# Fitting a helical minibinder to a DUF2283 protein

A phenylalanine sits on a β-strand of our target, a DUF2283 domain-containing protein from Methanobacteriales, amid a site rich in tyrosines and acidic side chains. The binder is a 65-residue helical miniprotein. Every structure here is computed, and every verdict comes from a prediction, not a measured affinity.

Target sequence: MILQFDEMENILIVTVIPIALRGGYVTMPVKADFEVDYKYDSKVDALFVHVKKDYEYDTSIELDNDIILDFDKKGVPVALELLNASRILKSPKYSLNVIRNIKMSIEVDEKSINLHLQMGVIIHNKNQTQSMDTFTSNDMGIPSIETELASA

Starting binder: DKEKEAEIAKLRGDIARIDVMYAHLKEVYDAGEEGTLDHRLTKIRLNLSVLRKANKQKRIAELQQ

Here is the predicted structure of the unmutated complex.
């Protein structure tokens, strides 16, 4: 069975993920796609990636002490905050002022919350793709969802 | 014991970093233009910092019981 949510302000949610089966029965995780923007605060080396719309913040999960994922009241991931961003992304601070092609994939299942972040930066006049992967336990019981967030 | 002391030290370090971030976000918020998306998002980040600090302080208190 395929369940697809209607678009809401250019948001498309697709709930067909066959590999997310639970106990041999089909469980259809919600998939959501949103457009994002970012803000980098070089004075504190913090990168904030957020959906381009107001959202009703609900809760946050610390995937690592310096990696914070924010969820809205529907359990949808809406923002990511990286503290010590230049260290985490292994990129000089100046490169984080002009970030391109942000892609952020968040996979929430019964056991874990997984984050993959990918972005383009310019280091020594060359385009580089920086990435970061992290995960944590889904101790809070956030409903299963797959979300892809991307910049225009 | 040693595990509790290590966790408390980590939490105190986390709180110190949250305080630094909060002060910066507060400057950005106070200088920001009301009605903009950036201003509203900065408010969310300020509130999040307050909640994160409170939760870590609560955890320290639990470990010291």
């Amino acid at each position: 069975m395929i369940l697809q949510f209607d678009e809401m302000e250019n948001i498309l949610i697709v709930t067909v993920i066959p590999i997310a089966l639970r106990g041999g029965y089909v469980t259809m995780p919600v998939k959501a796609d949103f457009e994002v923007d970012y803000k980098y605060d070089s004075k504190v080396d913090a990168l904030f990636v957020h959906v381009k719309k107001d959202y009703e913040y609900d809760t946050s999960i610390e995937l690592d002490n310096d990696i914070i994922l924010d969820f809205d009241k529907k359990g949808v991931p809406v923002a990511l905050e990286l503290l010590n961003a230049s260290r985490i992304l292994k990129s000089p601070k100046y490169s984080l002022n002009v970030i391109r092609n942000i892609k952020m994939s968040i996979e929430v299942d019964e056991k874990s919350i997984n984050l993959h972040l990918q972005m383009g930066v310019i280091i020594h006049n060359k385009n580089q793709t920086q990435s970061m992967d992290t995960f944590t336990s889904n101790d809070m019981g956030i409903p299963s969802i797959e979300t892809e967030l991307a910049s225009a | 014991d040693k595990e509790k002391e290590a966790e408390i030290a980590k939490l105190r370090g986390d709180i110190a970093r949250i305080d630094v971030m909060y002060a910066h976000l507060k400057e950005v918020y106070d200088a920001g233009e009301e009605g903009t998306l950036d201003h509203r998002l900065t408010k969310i980040r300020l509130n999040l910092s307050v909640l994160r600090k409170a939760n870590k302080q609560k955890r320290i208190a639990e470990l010291q019981q």

Each step makes one or more swaps in the template, the best binder so far, and is judged against it.

## 1. I44L+R52V

What happens when helix 2 gains a leucine and trades an arginine for valine?

Result: Computed binding is about unchanged, and the template stays. Leu44 keeps isoleucine's packing on target Tyr57 but loses Tyr55. Val52 gives up arginine's salt bridge to target Glu62. A new bridge from binder Lys10 to target Asp66 may compensate.

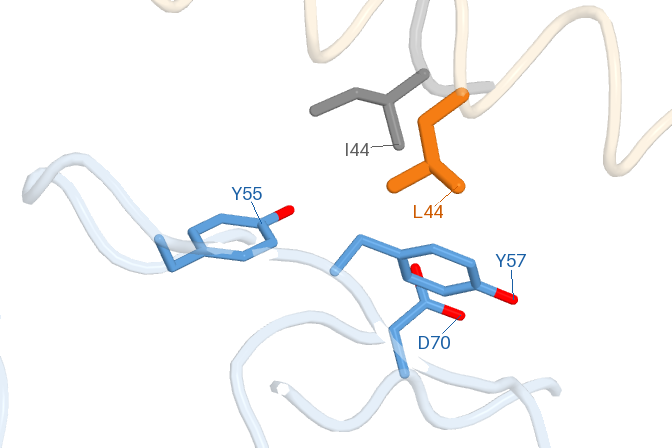
I44L beside target Tyr55, Tyr57 and Asp70, with the old side chain gray, the new one orange and target residues blue. Each close-up shows one of several predicted models, with close polar atoms joined by dashes; the description keeps to bonds found in a majority of the models.

## 2. L25Q

How does a polar glutamine fare in helix 1?

Result: Computed binding goes down. Leu25 has no steady target contact, and Gln25 only grazes target Glu81, apparently finding no hydrogen-bond partner in this pose. Binder Asp14 also ends up near the like-charged target Asp66.

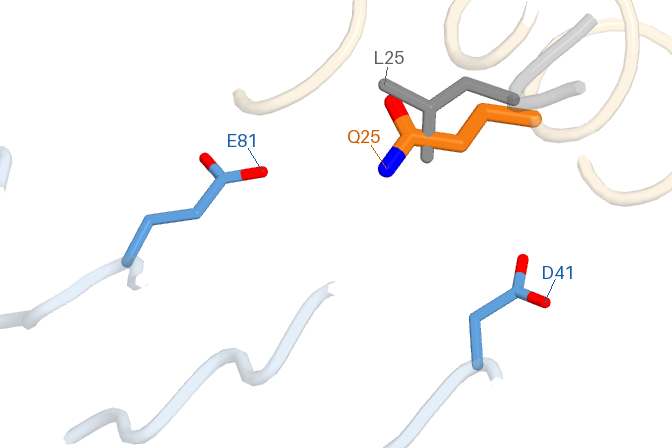
L25Q with target Asp41 and Glu81.

## 3. D14R+S49Y

What follows from reversing a charge in helix 1 and adding a ring to helix 2?

Result: The calculation favors the pair, which becomes the template. Arg14 keeps aspartate's hydrogen bond to target Asn65 and adds packing, and its charge plausibly suits a loop that includes target Asp66. Where Ser49 had no steady contact, Tyr49 packs against and hydrogen-bonds to target Glu81. Either swap could be responsible.

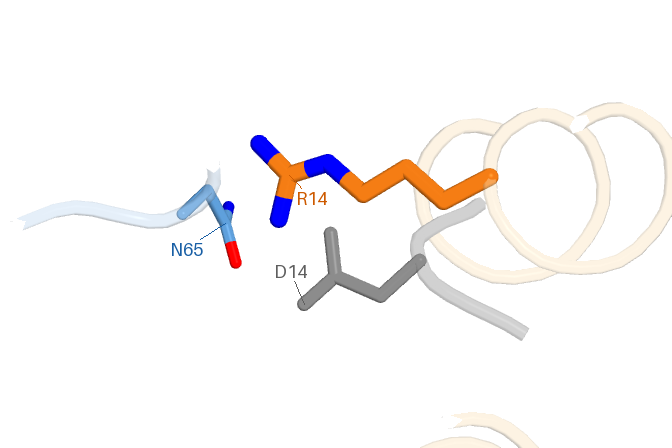
D14R with target Asn65.

## 4. V20L+L37I

What about exchanging one branched hydrophobic residue for another in each helix?

Result: The variant is expected to be a much weaker binder. Position 20 only brushes target Val44 either way. Leu37 lies against target Lys52, Lys53 and Asp54, whereas Ile37, branching closer to the backbone, makes only glancing contact. That lost packing may contribute.

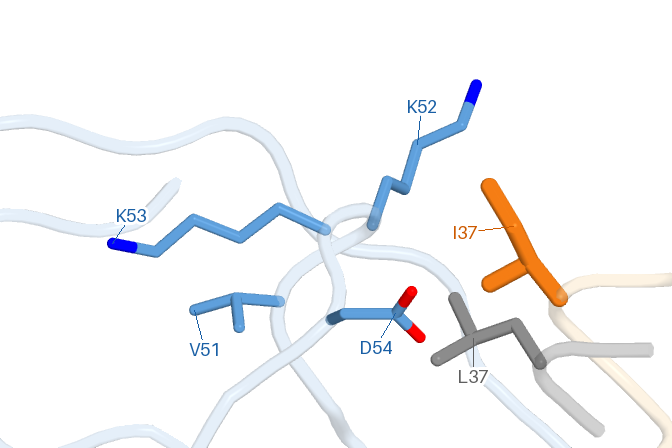
L37I with target Val51, Lys52, Lys53 and Asp54.

## 5. R17S+L37V

How does the binder respond to a smaller side chain in each helix?

Result: The predicted effect is negative. Ser17 loses arginine's hydrogen bonds to target Asn84 and the Val44 backbone, and Val37 loses leucine's packing. Both seem too short to reach the target, though their effects cannot be separated.

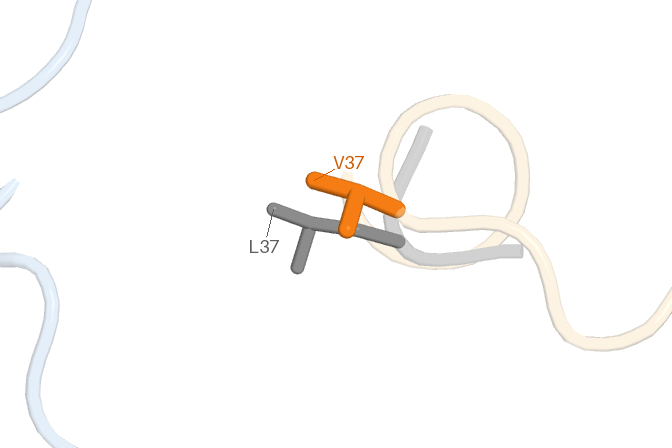
L37V, with the old binder laid onto the new pose and no target residue near enough to draw.

## 6. H24F+Y49D

What if phenylalanine enters helix 1 and aspartate enters helix 2?

Result: The pair is predicted to be severely damaging. No reliable pose emerges, so we can reason only from the template. Phenylalanine cannot reproduce the hydrogen bond from binder His24 to target Asp41, and Asp49 would put a negative charge where tyrosine meets target Glu81.

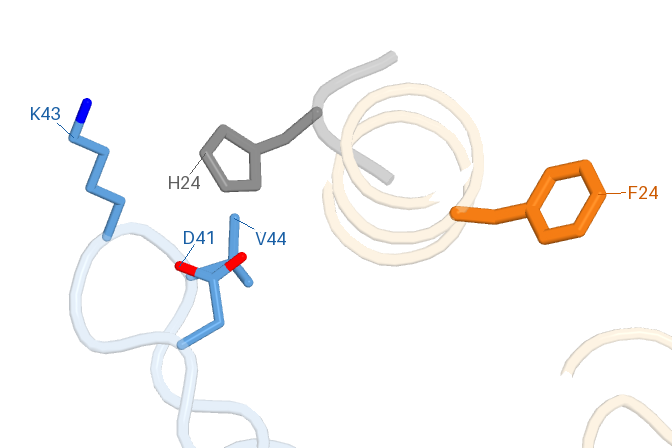
H24F, laid onto the template's pose, with target Asp41, Lys43 and Val44.

## 7. L25Q+L51G

What happens when Gln25 returns, this time with a glycine in helix 2?

Result: Computed binding goes up sharply, making this the template. Neither leucine had a steady target contact. Now the pose shifts: Gln25 hydrogen-bonds to target Asp41, Gly51 just grazes target Tyr57, and binder Arg14 gains a salt bridge to target Glu62.

Removing bulk at position 51 may let the binder settle differently. L25Q alone was disfavored on the earlier template, so its value appears to depend on context.

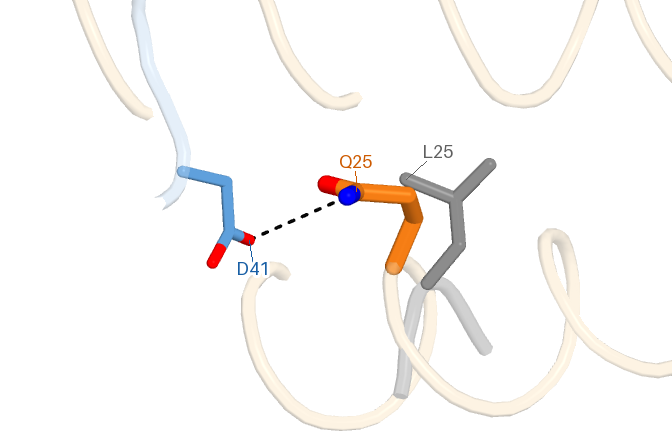
L25Q with target Asp41.

## 8. L48M+K56V

How do methionine and valine fare in helix 2?

Result: The calculation strongly disfavors them. Met48 packs on target Phe48, Tyr57 and Asp70 just as leucine does, and Val56 loses only a faint contact with target Glu62. These local changes explain little, although binder Gln25 and Arg17 each lose a hydrogen bond elsewhere.

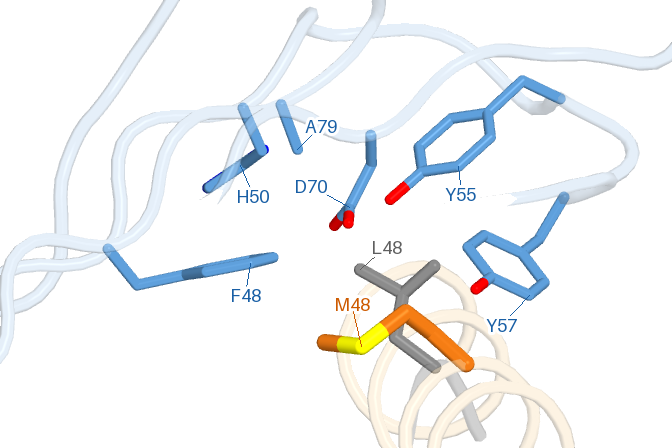
L48M with target Phe48, His50, Tyr55, Tyr57, Asp70 and Ala79.

## 9. Y49E+G51S

What comes of placing glutamate and serine two residues apart in helix 2?

Result: Computed binding goes down steeply. Tyrosine's hydrogen bond and packing with target Glu81 give way to two neighboring negative charges, which probably repel. Ser51 loses glycine's slight contact with target Tyr57 and may share the blame.

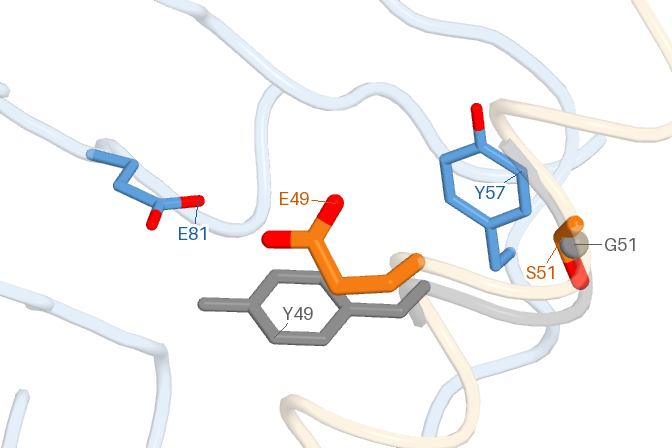
Y49E+G51S with target Tyr57 and Glu81.

## 10. L37G+R52M

What if helix 2 trades a leucine for glycine and an arginine for methionine?

Result: A much weaker binder is expected. Gly37 loses leucine's packing on target Asp37. Met52 still lies against target Ile68 but, being uncharged, cannot keep arginine's salt bridges to Asp70 and Glu81. The pose shifts, and binder Arg14 loses target Glu62. Position 52 may matter more than in step 1 because it now has different partners.

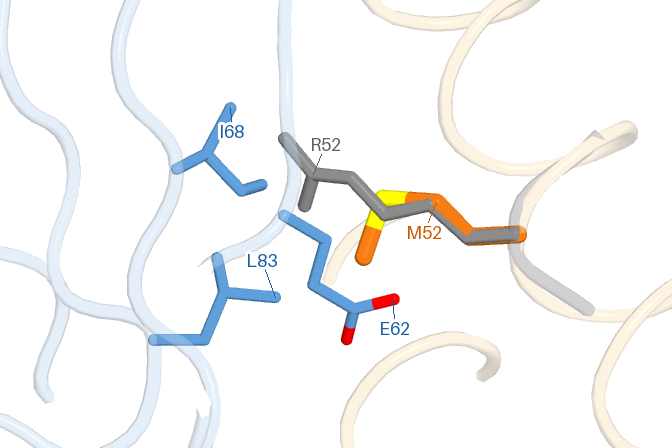
R52M with target Glu62, Ile68 and Leu83, the old binder laid onto the new pose.

## 11. R45F

How does an aromatic ring compare with an arginine in the middle of helix 2?

Result: The swap is predicted to be advantageous and joins the template. Arg45 packs on target Phe48 and forms a salt bridge with Glu81. Phe45 gives up that bridge but covers target Phe48, Val49, His50 and Ala79, a largely nonpolar patch that seems to prefer a hydrophobic partner. Binder Gln25 also gains a hydrogen bond to target Lys39.

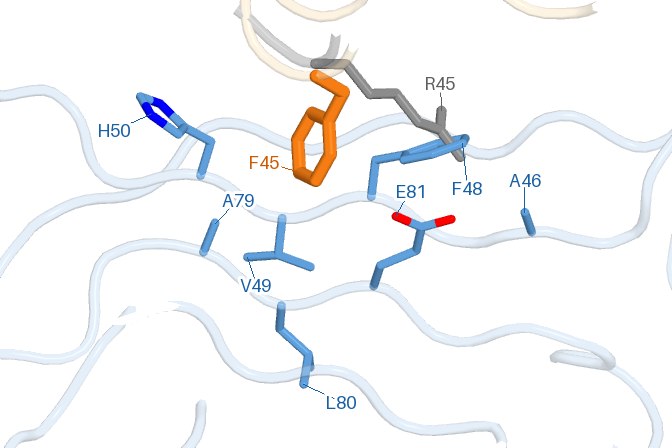
R45F with target Phe48, Val49, His50, Ala79 and Glu81.

## 12. L48A

What does trimming this helix 2 leucine to alanine do?

Result: The predicted effect is strongly negative. Ala48 still touches target Tyr57 but no longer reaches Asp70, and binder Asn55 loses its hydrogen bond to that tyrosine. A methyl group probably leaves this space underfilled.

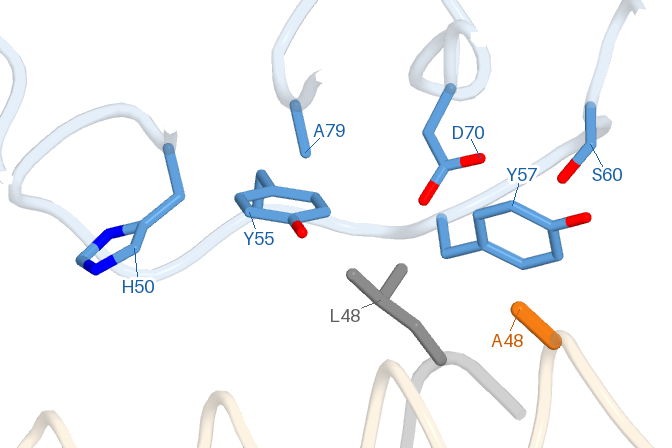
L48A with target His50, Tyr55, Tyr57 and Asp70.

## 13. F45L

What changes when leucine replaces the ring at binder position 45?

Result: The swap is predicted to be tolerated, with no gain, so Phe45 stays. Of the ring's four partners, Leu45 keeps only target Phe48, which binder Leu41 and Ile44 now also touch. Hydrophobic cover of that residue may matter more than aromaticity.

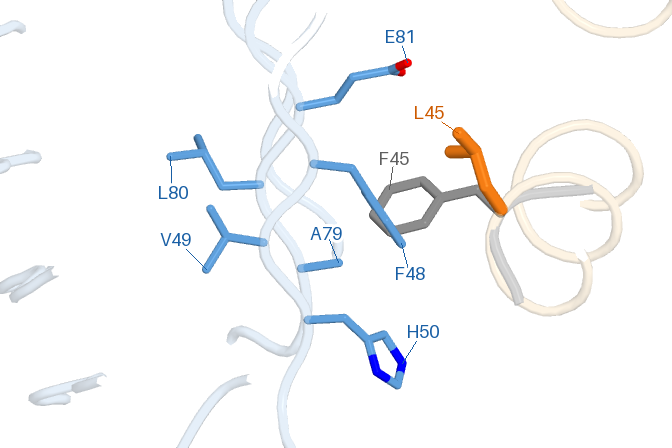
F45L with target Phe48, Val49, His50 and Ala79.

## 14. I44L

What does this helix 2 swap from step 1 do on its own?

Result: Computed binding holds level, and the template keeps Ile44. Both isomers pack against target His50, which suggests that this contact is indifferent to where the side chain branches.

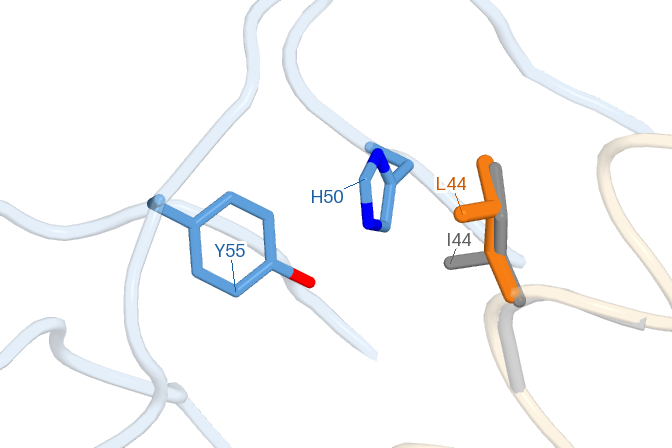
I44L with target His50 and Tyr55.

## 15. F45M

How does flexible methionine fare at binder position 45?

Result: The predicted effect is neutral, and Phe45 remains. Met45 leaves target Val49, His50 and Ala79, keeps Phe48 and adds Lys39. As with leucine, nonpolar contact with the target's ring appears sufficient.

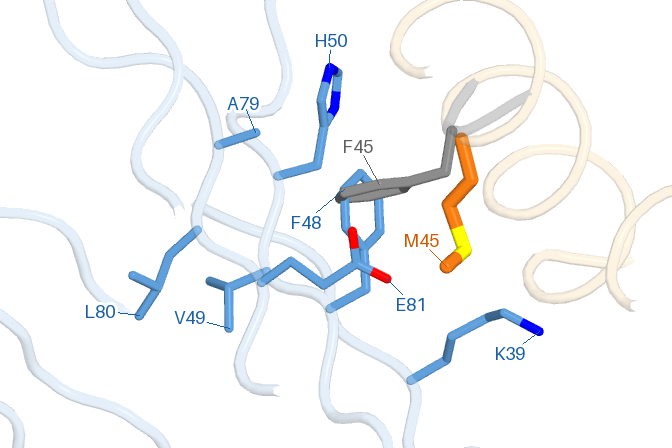
F45M with target Lys39, Phe48, Val49, His50 and Ala79.

## 16. I44L+N55R

What happens when Leu44 is combined with an arginine later in helix 2?

Result: The pair is heavily disfavored by the calculation. Asn55 hydrogen-bonds to target Tyr57 and the Asp58 backbone, whereas Arg55 finds no steady partner. The pose shifts, moving Leu44 from target His50 to Tyr55 and Tyr57. Since I44L alone is tolerated, N55R is the likely cause.

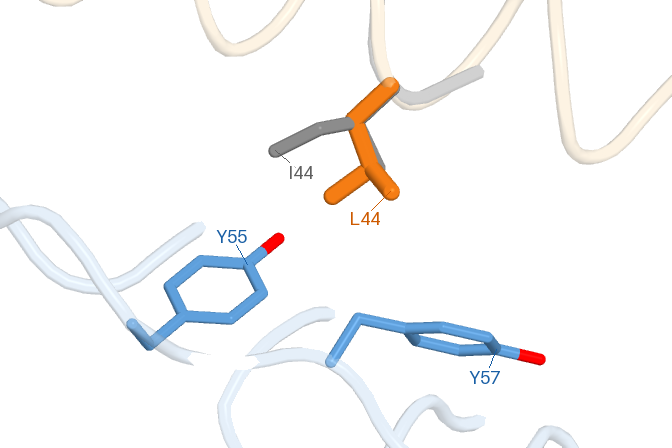
I44L with target Tyr55 and Tyr57, the old binder laid onto the new pose.

## 17. L48N

How does a polar side chain of similar size compare with binder Leu48?

Result: Computed binding goes down. Asn48 keeps the packing on target Tyr57 and Asp70 and even adds hydrogen bonds to Tyr55 and Asp70. Those bonds may not repay the cost of stripping water from an amide, so extra contacts are no guarantee of improvement.

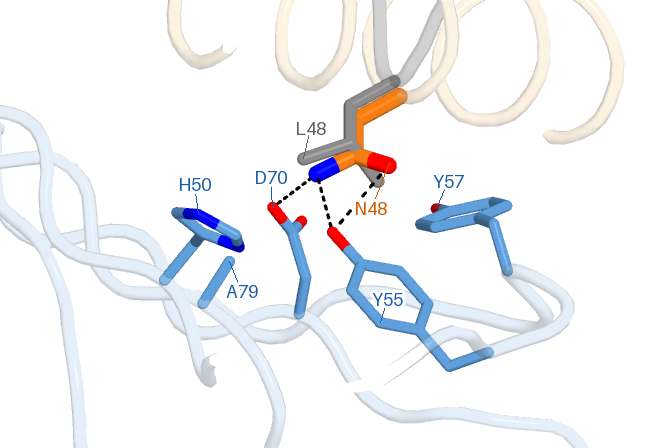
L48N with target Tyr55, Tyr57 and Asp70.

## 18. D38N+Y49F

What if helix 2 loses both a negative charge and a hydroxyl group?

Result: The calculation sees little difference, and the template stands. Asn38 loses aspartate's salt bridge to target Lys39, while Phe49 loses the hydrogen bond to target Glu81 and only skims it. Neither polar link seems essential.

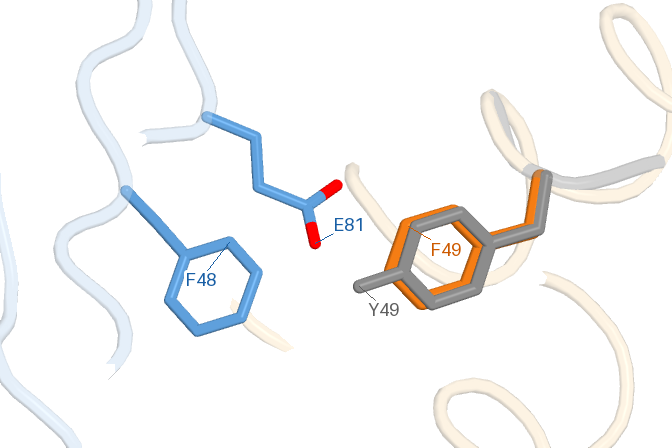
Y49F with target Phe48 and Glu81.

## What this target wants

The best design is the template from step 11, carrying D14R+L25Q+R45F+S49Y+L51G. Its interface is confidently modelled, and it is expected to be a much stronger binder than the start.

Final binder: DKEKEAEIAKLRGRIARIDVMYAHQKEVYDAGEEGTLDHRLTKIFLNLYVGRKANKQKRIAELQQ

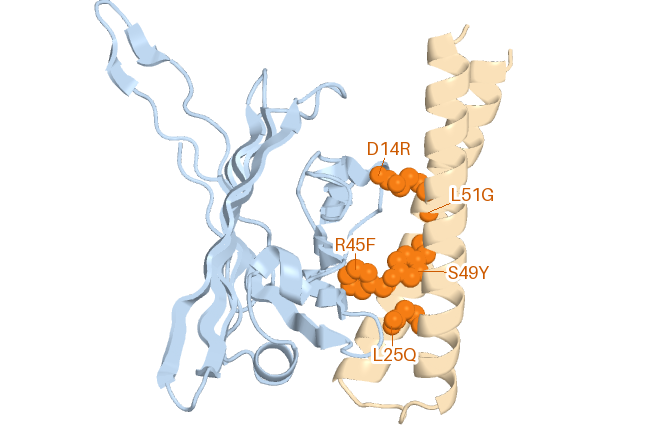
The final complex, with the target pale blue, the binder pale orange and side chains that differ from the start as orange spheres.

The predictions favor a hydrophobic center on helix 2. Binder position 45 suits phenylalanine, leucine or methionine against target Phe48, position 44 accepts isoleucine or leucine, and position 48 prefers leucine against target Tyr57 and Asp70.

Around that center, the favored design meets the target's acids with Arg14 and Arg17 at Glu62, Arg52 at Asp70 and Glu81, and His24 and Gln25 at Asp41. It also has Leu37, an aromatic ring at 49, Gly51 and a hydrogen-bonding Asn55. Most of this evidence comes from paired swaps, so individual contributions are less certain.

The predictions argue against alanine or asparagine at binder position 48 and, more tentatively, against an acid at 49, arginine at 55, or a shorter or β-branched side chain at 37.